# Design review: a nanobody against a Brevundimonas BamE domain protein

The starting design is a 122-residue nanobody (VHH) directed at an outer membrane protein assembly factor BamE domain-containing protein from Brevundimonas. Every structure and binding outcome here is computed, not measured.

Target: MIRLTSAAFAAALVLSGCASIGTNYNPAVLAQLTPGMTEAEVIARMGTPNSRTVLHDGTTSLMWLHSSATAFGTGGAKSAAILLDRDGRFVRVITTTETKLN

Starting nanobody: QVQLVESGGGVVQAGGSLRLSCAASGSTSRINAMAWYRQAPGNVRRLVAAINVATGFTNYEDSVRGRFTISRDNAENTVSLQMNSLKPEDTAIYYCNVYILSRNGYGGEESWGQGTQVTVSS

Co-folded model of the target and the binder:
């Protein structure tokens, strides 16, 4: 019979329960994005986006999502979506979100 | 809550120069980038030049690169566009734009000037 003690359970959660999903972009980089930057320049600064969507007007949305959690139930999620014009040049940040897990 | 005051537009002969200026006032500490756009008759408004406030990074539309220079005066929150070697194709309404990345915001915000006409005659 295998017993899982509280210490063994916490250690297993720490070793296997520390998870991170998506691109862990630096939110401060959003302030460095400048109108007219190419898509390549944006990606070089932000990292690979989680999704890329061409909108019906020919503009493009790039989205980054990153989430993480620790064995202690802490962590968070962040996301950013940006708009590129029809020539693939940065226009603006569409939205950002941040959620903290306690 | 950023107000923009533009100046410097007018009529000029091809090959000539103009300098556009745009002064920002109000909640200017949140300005992330300043830019000039233009709209020619029958066309959409397009970026001409932009400058990032924090980094000084500049972008130019390909057709104006080497002829136009964007610059910013931090002390007065003024962005200027020096336009040299003007061509009839540069005829447009030029708009000043500020881009504000909201802290805790749901996205970037923009403010626009009323526009100034630049006419380049051949």
């Amino acid at each position: 019979m295998i017993r899982l003690t509280s210490a063994a359970f916490a250690a297993a959660l720490v070793l296997s329960g520390c998870a991170s999903i998506g691109t862990n972009y630096n939110p401060a980089v959003l302030a460095q994005l400048t109108p007219g930057m190419t898509e390549a320049e944006v990606i070089a600064r932000m990292g690979t986006p989680n999704s890329r969507t061409v909108l019906h007007d020919g503009t493009t949305s790039l989205m980054w999502l990153h989430s993480s959690a620790t064995a202690f139930g802490t962590g968070g999620a962040k996301s950013a979506a940006i708009l590129l014009d029809r020539d693939g040049r940065f226009v603006r940040v569409i939205t950002t979100t941040e959620t903290k897990l306690n | 809550q950023v107000q923009l005051v533009e100046s410097g537009g007018g009529v000029v002969q091809a090959g000539g120069s103009l300098r556009l200026s745009c002064a920002a006032s109000g909640s200017t500490s949140r300005i992330n980038a300043m830019a000039w756009y233009r709209q020619a008759p029958g066309n959409v408004r397009r970026l001409v030049a932009a400058i990032n406030v924090a980094t000084g990074f500049t972008n130019y539309e390909d057709s104006v690169r080497g002829r136009f220079t964007i610059s910013r005066d931090n002390a007065e929150n003024t962005v200027s566009l020096q336009m040299n070697s003007l061509k009839p194709e540069d005829t447009a309404i030029y708009y000043c734009n500020v881009y504000i990345l909201s802290r805790n915001g749901y996205g970037g915000e923009e403010s626009w000037g009323q526009g100034t006409q630049v006419t380049v005659s051949s």

Numbering is sequential along each chain and follows no antibody scheme.

The nanobody sits across two neighbouring target patches. One is a helix and loop running from Leu30 to Met37. Binder Asn32, Asn52 and Asn59 hydrogen-bond to its backbone, while binder Ala33, Leu47 and Ala50 surround target Pro35. The other is a strand from Phe90 to Thr96, which CDR3 lies along. Framework Arg46 adds a salt bridge to target Asp87.

Each step mutates the working design, the best so far, and is compared with it.

## 1. Tyr106Asn

With Tyr106Asn, the nanobody is predicted to bind far more loosely. This CDR3 tyrosine only grazes target Ile94, Thr95 and Thr96, yet the variant has no reliable pose. Such light contacts do not explain the loss, though the ring may help shape the loop.

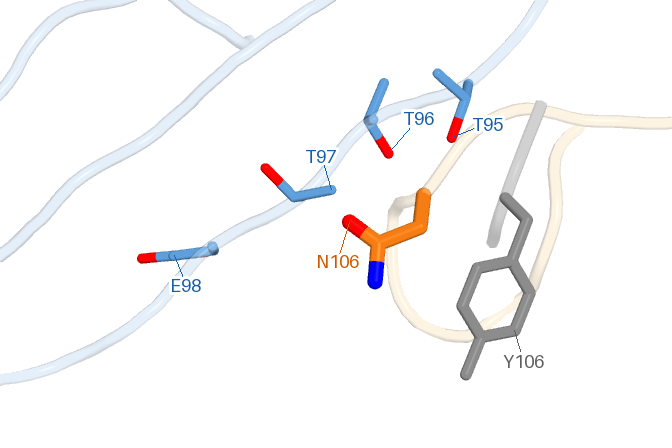
Tyr106Asn laid onto the earlier pose near target Thr95 to Glu98, with the old side chain gray, the new one orange and target residues blue. Each close-up shows one of several predicted models, with close polar atoms joined by dashes; some don't hold up in repeat predictions, and the text doesn't count them.

## 2. Ala33Phe and Asn52Ser

The Ala33Phe, Asn52Ser variant is a much worse predicted binder. In CDR1, Ala33 rests on target Pro35. In CDR2, Asn52 hydrogen-bonds to target Thr34 and the backbone of Ala31 and Gln32. The variant cannot be placed with confidence. Phenylalanine may crowd the proline, or serine may fall short of asparagine's partners.

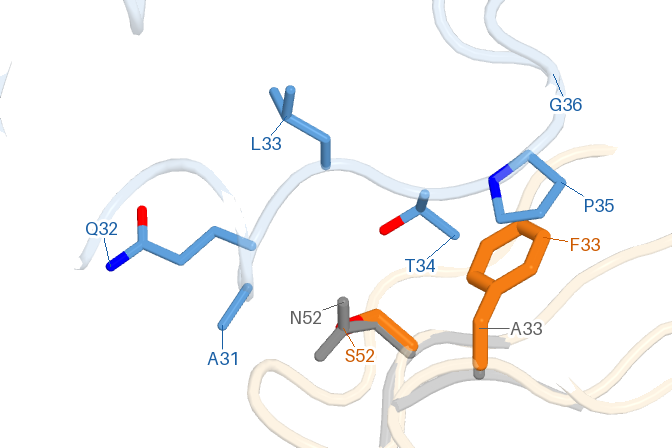
Asn52Ser and Ala33Phe laid onto the earlier pose beside target Ala31 to Gly36.

## 3. Tyr99Phe

Next is Tyr99Phe, and modelled binding drops sharply. CDR3 Tyr99 lies against target Phe90 and Arg92 and hydrogen-bonds to the Val93 backbone. Phenylalanine keeps the ring without the hydroxyl, and no dependable pose emerges. A bulky ring with no polar group may suit this strand edge poorly.

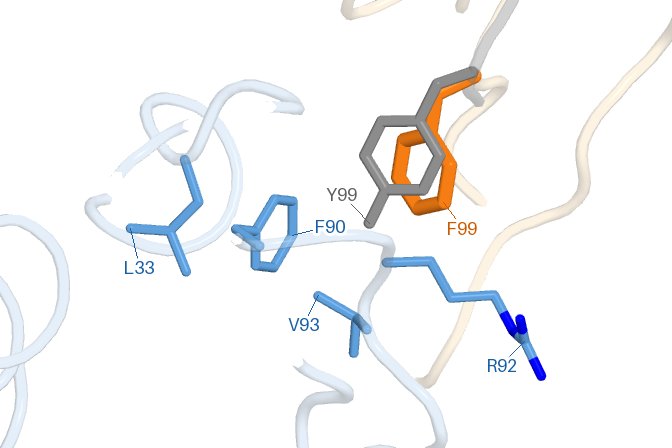
Tyr99Phe laid onto the earlier pose among target Leu33, Phe90, Arg92 and Val93.

## 4. Phe57His and Leu101Glu

The Phe57His, Leu101Glu mutant should bind far less avidly. CDR2 Phe57 covers target Thr34 and Met37, and CDR3 Leu101 nestles among target Leu30, Ala31 and Val93. The variant's placement is uncertain. Burying a carboxylate in that nonpolar patch is a plausible cost, but the two mutations cannot be separated.

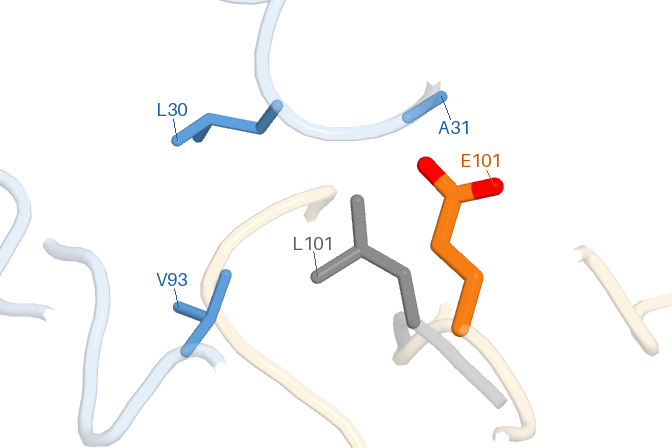
Leu101Glu laid onto the earlier pose against target Leu30, Ala31 and Val93.

## 5. Ala33Val and Leu101Val

With Ala33Val and Leu101Val, the nanobody is predicted to bind much more loosely. Both side chains stay nonpolar, yet no convincing complex forms. Valine adds branched bulk beside target Pro35 and shortens the reach toward target Leu30, Ala31 and Val93. Either change of shape could be responsible.

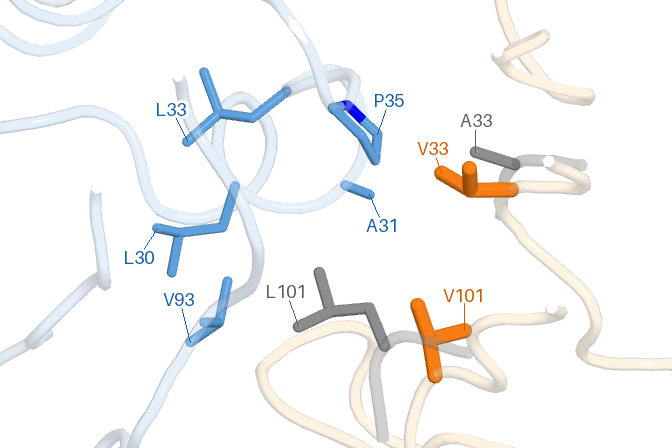
Leu101Val and Ala33Val with target Leu30, Ala31, Leu33, Pro35 and Val93.

## 6. Gly107Glu

The Gly107Glu variant is a worse predicted binder. CDR3 Gly107 skims target Val93, Ile94 and Thr95, and the glutamate version has no trustworthy pose. Glycine may allow a close approach or a backbone turn that a charged side chain hinders.

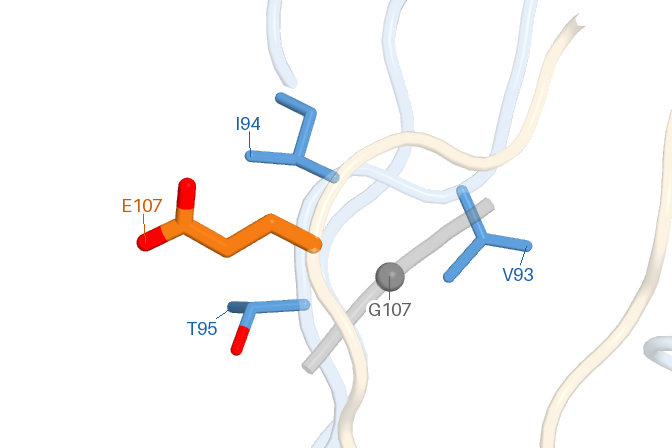
Gly107Glu laid onto the earlier pose alongside target Val93, Ile94 and Thr95.

## 7. Asn59Phe

On trying Asn59Phe, modelled binding falls. CDR2 Asn59 hydrogen-bonds to the backbone of target Pro35 and touches Gly36 and Met37. Phenylalanine cannot donate that bond, which may be why the variant has no settled position.

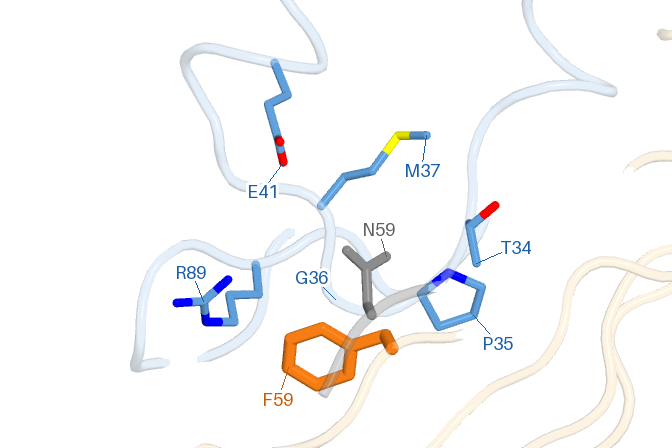
Asn59Phe near target Thr34 to Met37, Glu41 and Arg89.

## 8. Ala33Asn and Gly105Tyr

The Ala33Asn, Gly105Tyr mutant should bind more avidly, and it becomes the working design. Asn33 keeps alanine's contact with target Pro35 and adds a hydrogen bond to the target's Leu33 backbone. In CDR3, Gly105 had a backbone hydrogen bond to target Thr96, whereas Tyr105 makes one to Thr95 and leans on Thr96 and Thr97.

Elsewhere, binder Asn52 gains contact with target Gln32, Tyr99 leaves target Phe90, and Gly108 loses its backbone bond to target Val93. The added bond and broader packing plausibly outweigh those losses, but neither mutation can be credited alone.

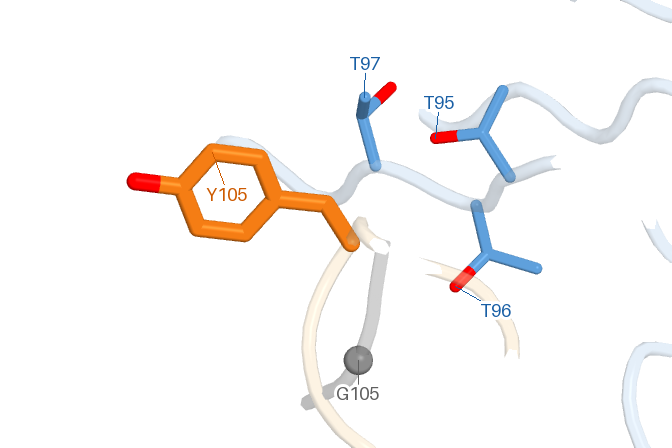
Gly105Tyr beside target Thr95, Thr96 and Thr97, with the old binder laid onto the new pose.

## 9. Asn52Asp

With Asn52Asp, the nanobody is predicted to bind far more loosely. Asn52 bonds to target Thr34 and the backbone of Ala31 and Gln32, while the variant has no reliable pose. Aspartate matches the shape but cannot donate hydrogen bonds, so it probably sets a negative charge against backbone carbonyls.

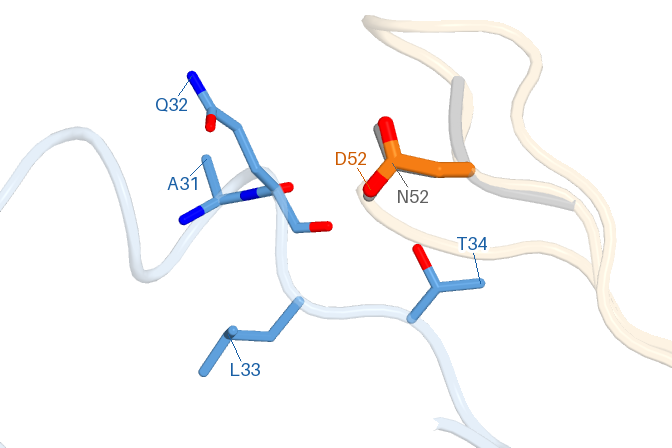
Asn52Asp laid onto the earlier pose at target Ala31 to Thr34.

## 10. Asn52Gln

The Asn52Gln variant is a much worse predicted binder. Glutamine keeps the amide that serves target Ala31, Gln32 and Thr34 but carries it one carbon farther out, and the pose becomes uncertain. The site appears to need the right length as well as the right chemistry.

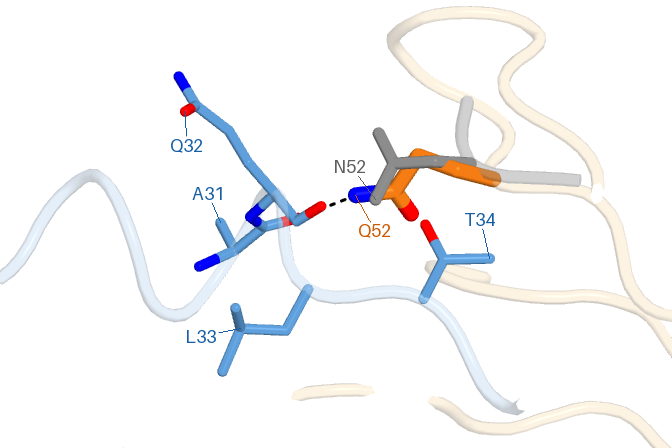
Asn52Gln beside target Ala31, Gln32, Leu33 and Thr34.

## 11. Phe57Asp

Next is Phe57Asp, and modelled binding rises, so the mutation is carried forward. The ring lay on target Thr34 and Met37, whereas aspartate merely brushes Thr34. Across the interface, binder Glu110 gains a salt bridge to target Arg92. The ring's packing seems dispensable, and the gain may come from a small shift in how the nanobody sits.

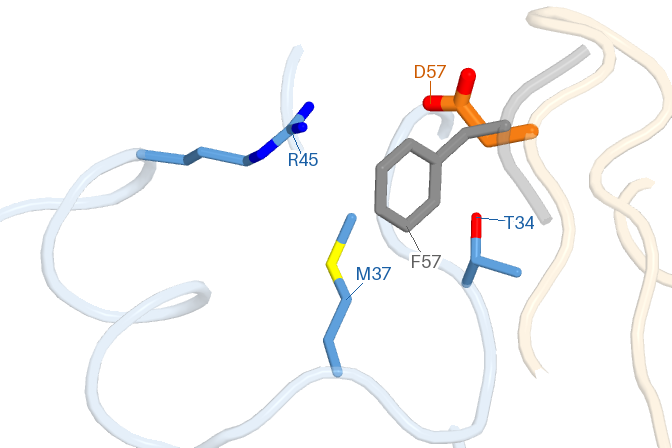
Phe57Asp near target Thr34, Met37 and Arg45.

## 12. Ala50Lys and Tyr105Met

The Ala50Lys, Tyr105Met mutant should bind far less avidly. CDR2 Ala50 sits against target Pro35, and Tyr105 now has its backbone hydrogen bond to target Thr96. The variant cannot be confidently placed. A long, charged lysine may not fit beside the proline, though losing the tyrosine ring could also contribute.

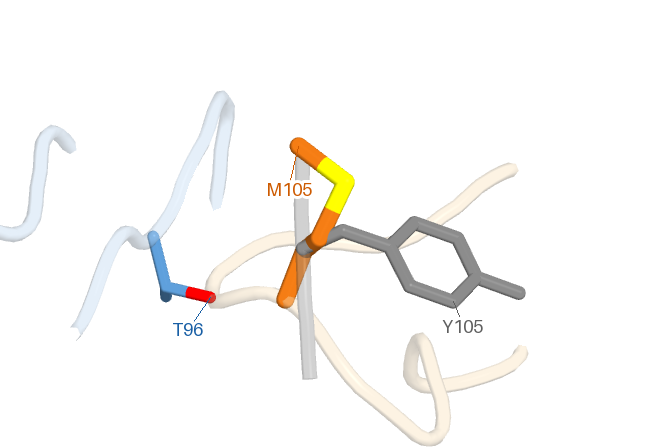
Tyr105Met laid onto the earlier pose next to target Thr96.

## 13. Tyr99Trp

With Tyr99Trp, the nanobody is predicted to bind more loosely. Tyrosine touches target Arg92 and Val93 and bonds to the Val93 backbone. Tryptophan retains only the Arg92 contact, so it seems to add bulk with nothing in return.

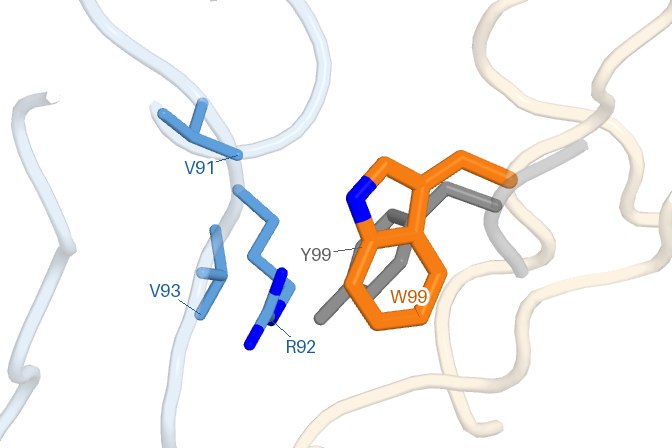
Tyr99Trp beside target Val91, Arg92 and Val93.

## 14. Gly108Arg

The Gly108Arg variant is a worse predicted binder. CDR3 Gly108 lightly touches target Val93 and Ile94, while arginine lies against target Arg92. Repulsion between the two positive charges probably outweighs both that packing and a new backbone hydrogen bond from binder Ser102 to target Thr96.

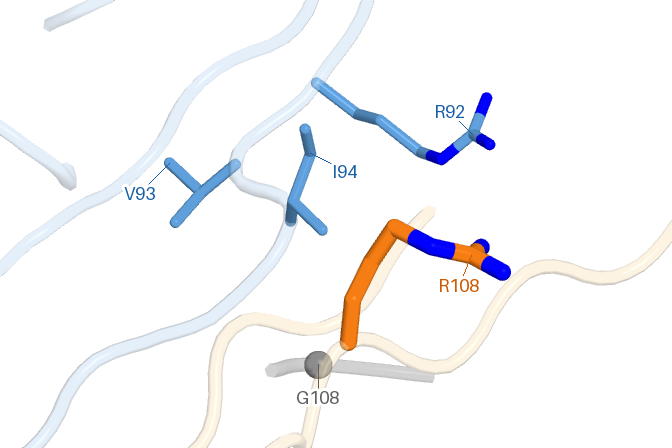
Gly108Arg near target Arg92, Val93 and Ile94.

## 15. Ala54Tyr

On trying Ala54Tyr, modelled binding holds about steady, and the working design keeps alanine. This CDR2 position goes from grazing target Ala31 to resting on it. There is room for a ring, but covering that small residue apparently adds little.

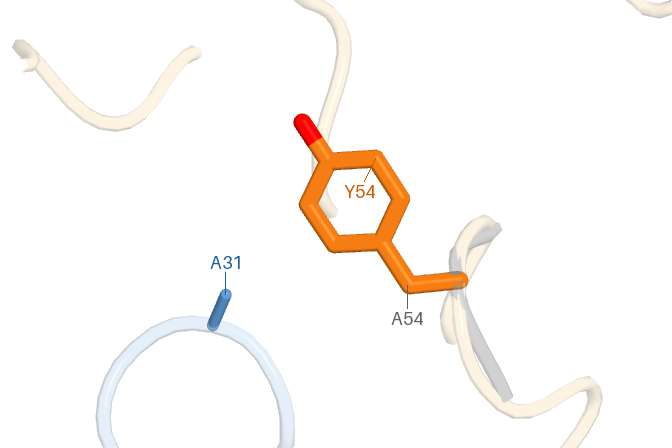
Ala54Tyr next to target Ala31.

## 16. Asn32Leu

The Asn32Leu mutant should bind less avidly. CDR1 Asn32 both touches target Ala31 and hydrogen-bonds to its backbone. Leucine, of similar size, preserves the contact without the bond, which points to the amide as the useful part.

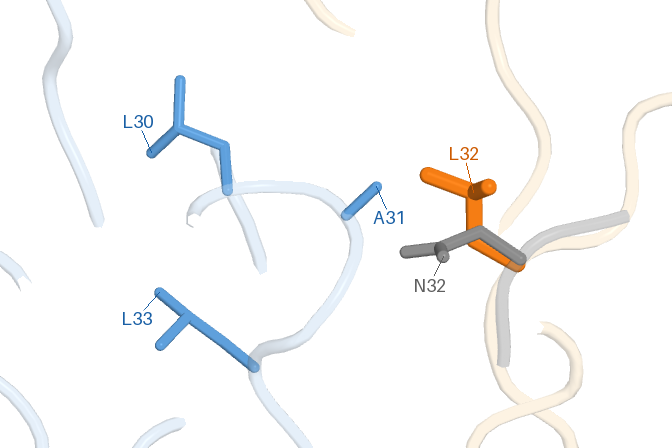
Asn32Leu among target Leu30, Ala31 and Leu33.

## 17. Asn52Phe

With Asn52Phe, the nanobody is predicted to bind far more loosely. In the working design, Asn52 now bonds to the backbone of target Ala31 and Leu33 and touches Gln32 and Thr34. No credible pose results with phenylalanine, which is larger and cannot make those bonds. This again suggests a snug polar site.

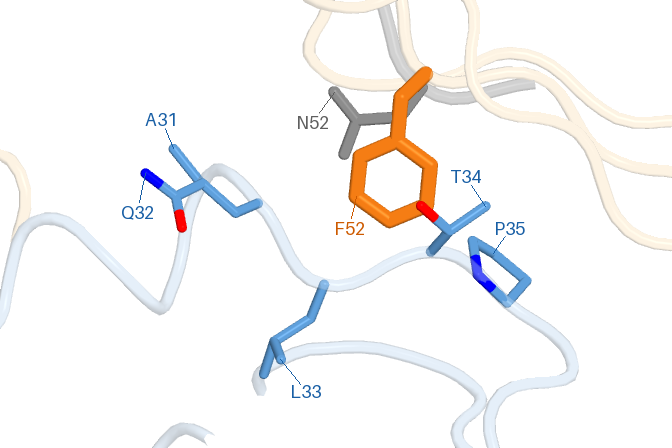
Asn52Phe laid onto the earlier pose at target Ala31 to Pro35.

## 18. Tyr99Thr

The Tyr99Thr variant is a better predicted binder and becomes the working design. Threonine still touches target Arg92 but gives up tyrosine's packing and hydrogen bond at Val93. Binder Tyr105 also loses its backbone bond to target Thr96 in this comparison.

These losses do not explain the gain, but they show that the Val93 bond is dispensable here. A small polar residue may let CDR3 settle more easily than a ring does, although phenylalanine was tested in an earlier background.

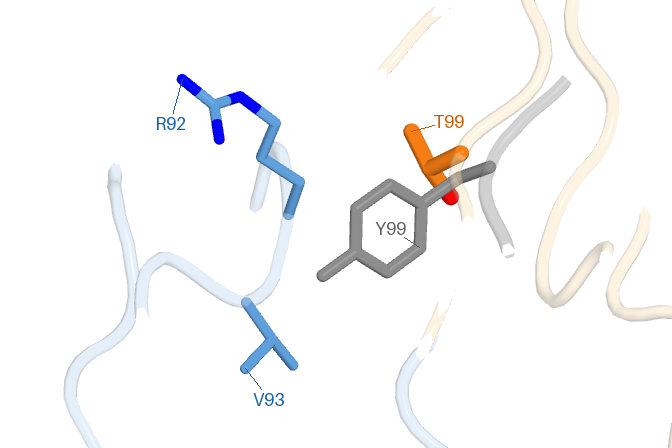
Tyr99Thr beside target Arg92 and Val93.

## 19. Arg103Gly

Next is Arg103Gly, and modelled binding stays about the same, so arginine remains. CDR3 Arg103 only brushes target Thr96, and glycine makes no consistent contact. This side chain appears to contribute little.

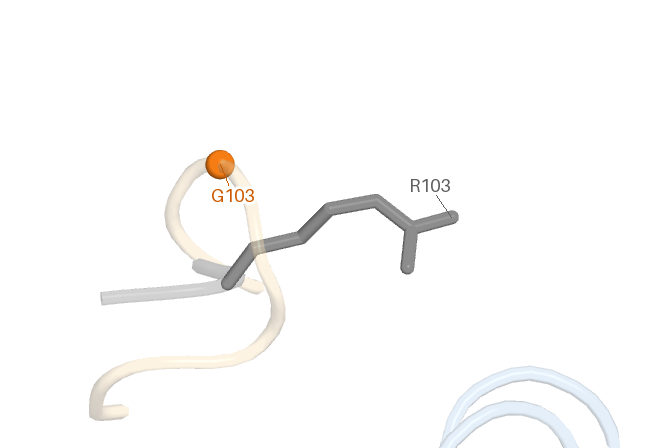
Arg103Gly, with no target residue close enough to be drawn.

## The final design

The best design overall is the one from step 18, carrying Ala33Asn, Phe57Asp, Tyr99Thr and Gly105Tyr.

Final nanobody: QVQLVESGGGVVQAGGSLRLSCAASGSTSRINNMAWYRQAPGNVRRLVAAINVATGDTNYEDSVRGRFTISRDNAENTVSLQMNSLKPEDTAIYYCNVTILSRNYYGGEESWGQGTQVTVSS

It is predicted to bind far better than the starting design, with a confidently modelled interface. In the final model, binder Tyr105 and Gly108 pair backbone to backbone with target Thr96 and Ile94. These strand bonds vary between models, so their exact pattern is uncertain.

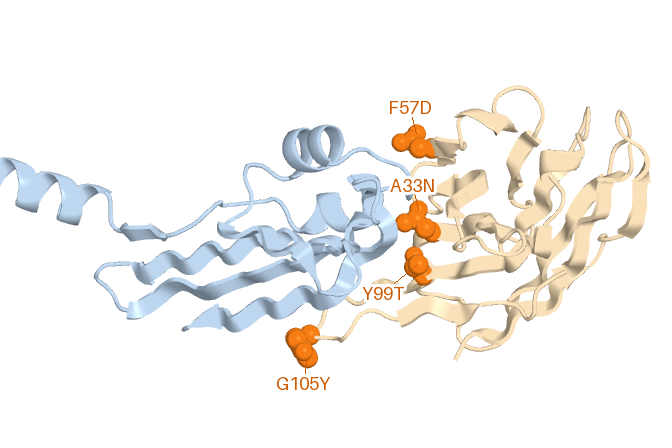
The whole final complex, with the target pale blue, the binder pale orange and side chains that differ from the start as orange spheres.

## What this target wants

Along the target's Ala31 to Pro35 backbone, the predictions favor short amides: asparagine at binder positions 32, 52 and 59, and probably 33. Position 52 looks especially strict, since changing its charge, length or polarity brings a large predicted loss. Around target Pro35, the favored designs keep Leu47 and a small Ala50, and they keep Leu101 against target Leu30, Ala31 and Val93. The evidence at 33, 50 and 101 comes only from paired mutations, and Leu47 is untested.

Along the target strand, the predictions favor a CDR3 that lies close enough for backbone pairing, with threonine at 99, tyrosine at 106, glycine at 107 and 108, and tyrosine at 105, which arrived together with Asn33. Binder Glu110 and Arg46 supply complementary charges for target Arg92 and Asp87. Aspartate is preferred to phenylalanine at 57, while 54 and 103 tolerate the changes tried.

The predictions argue against nonpolar replacements for the backbone-binding asparagines, phenylalanine or tryptophan at 99, glutamate at 107, and positive charge beside target Arg92.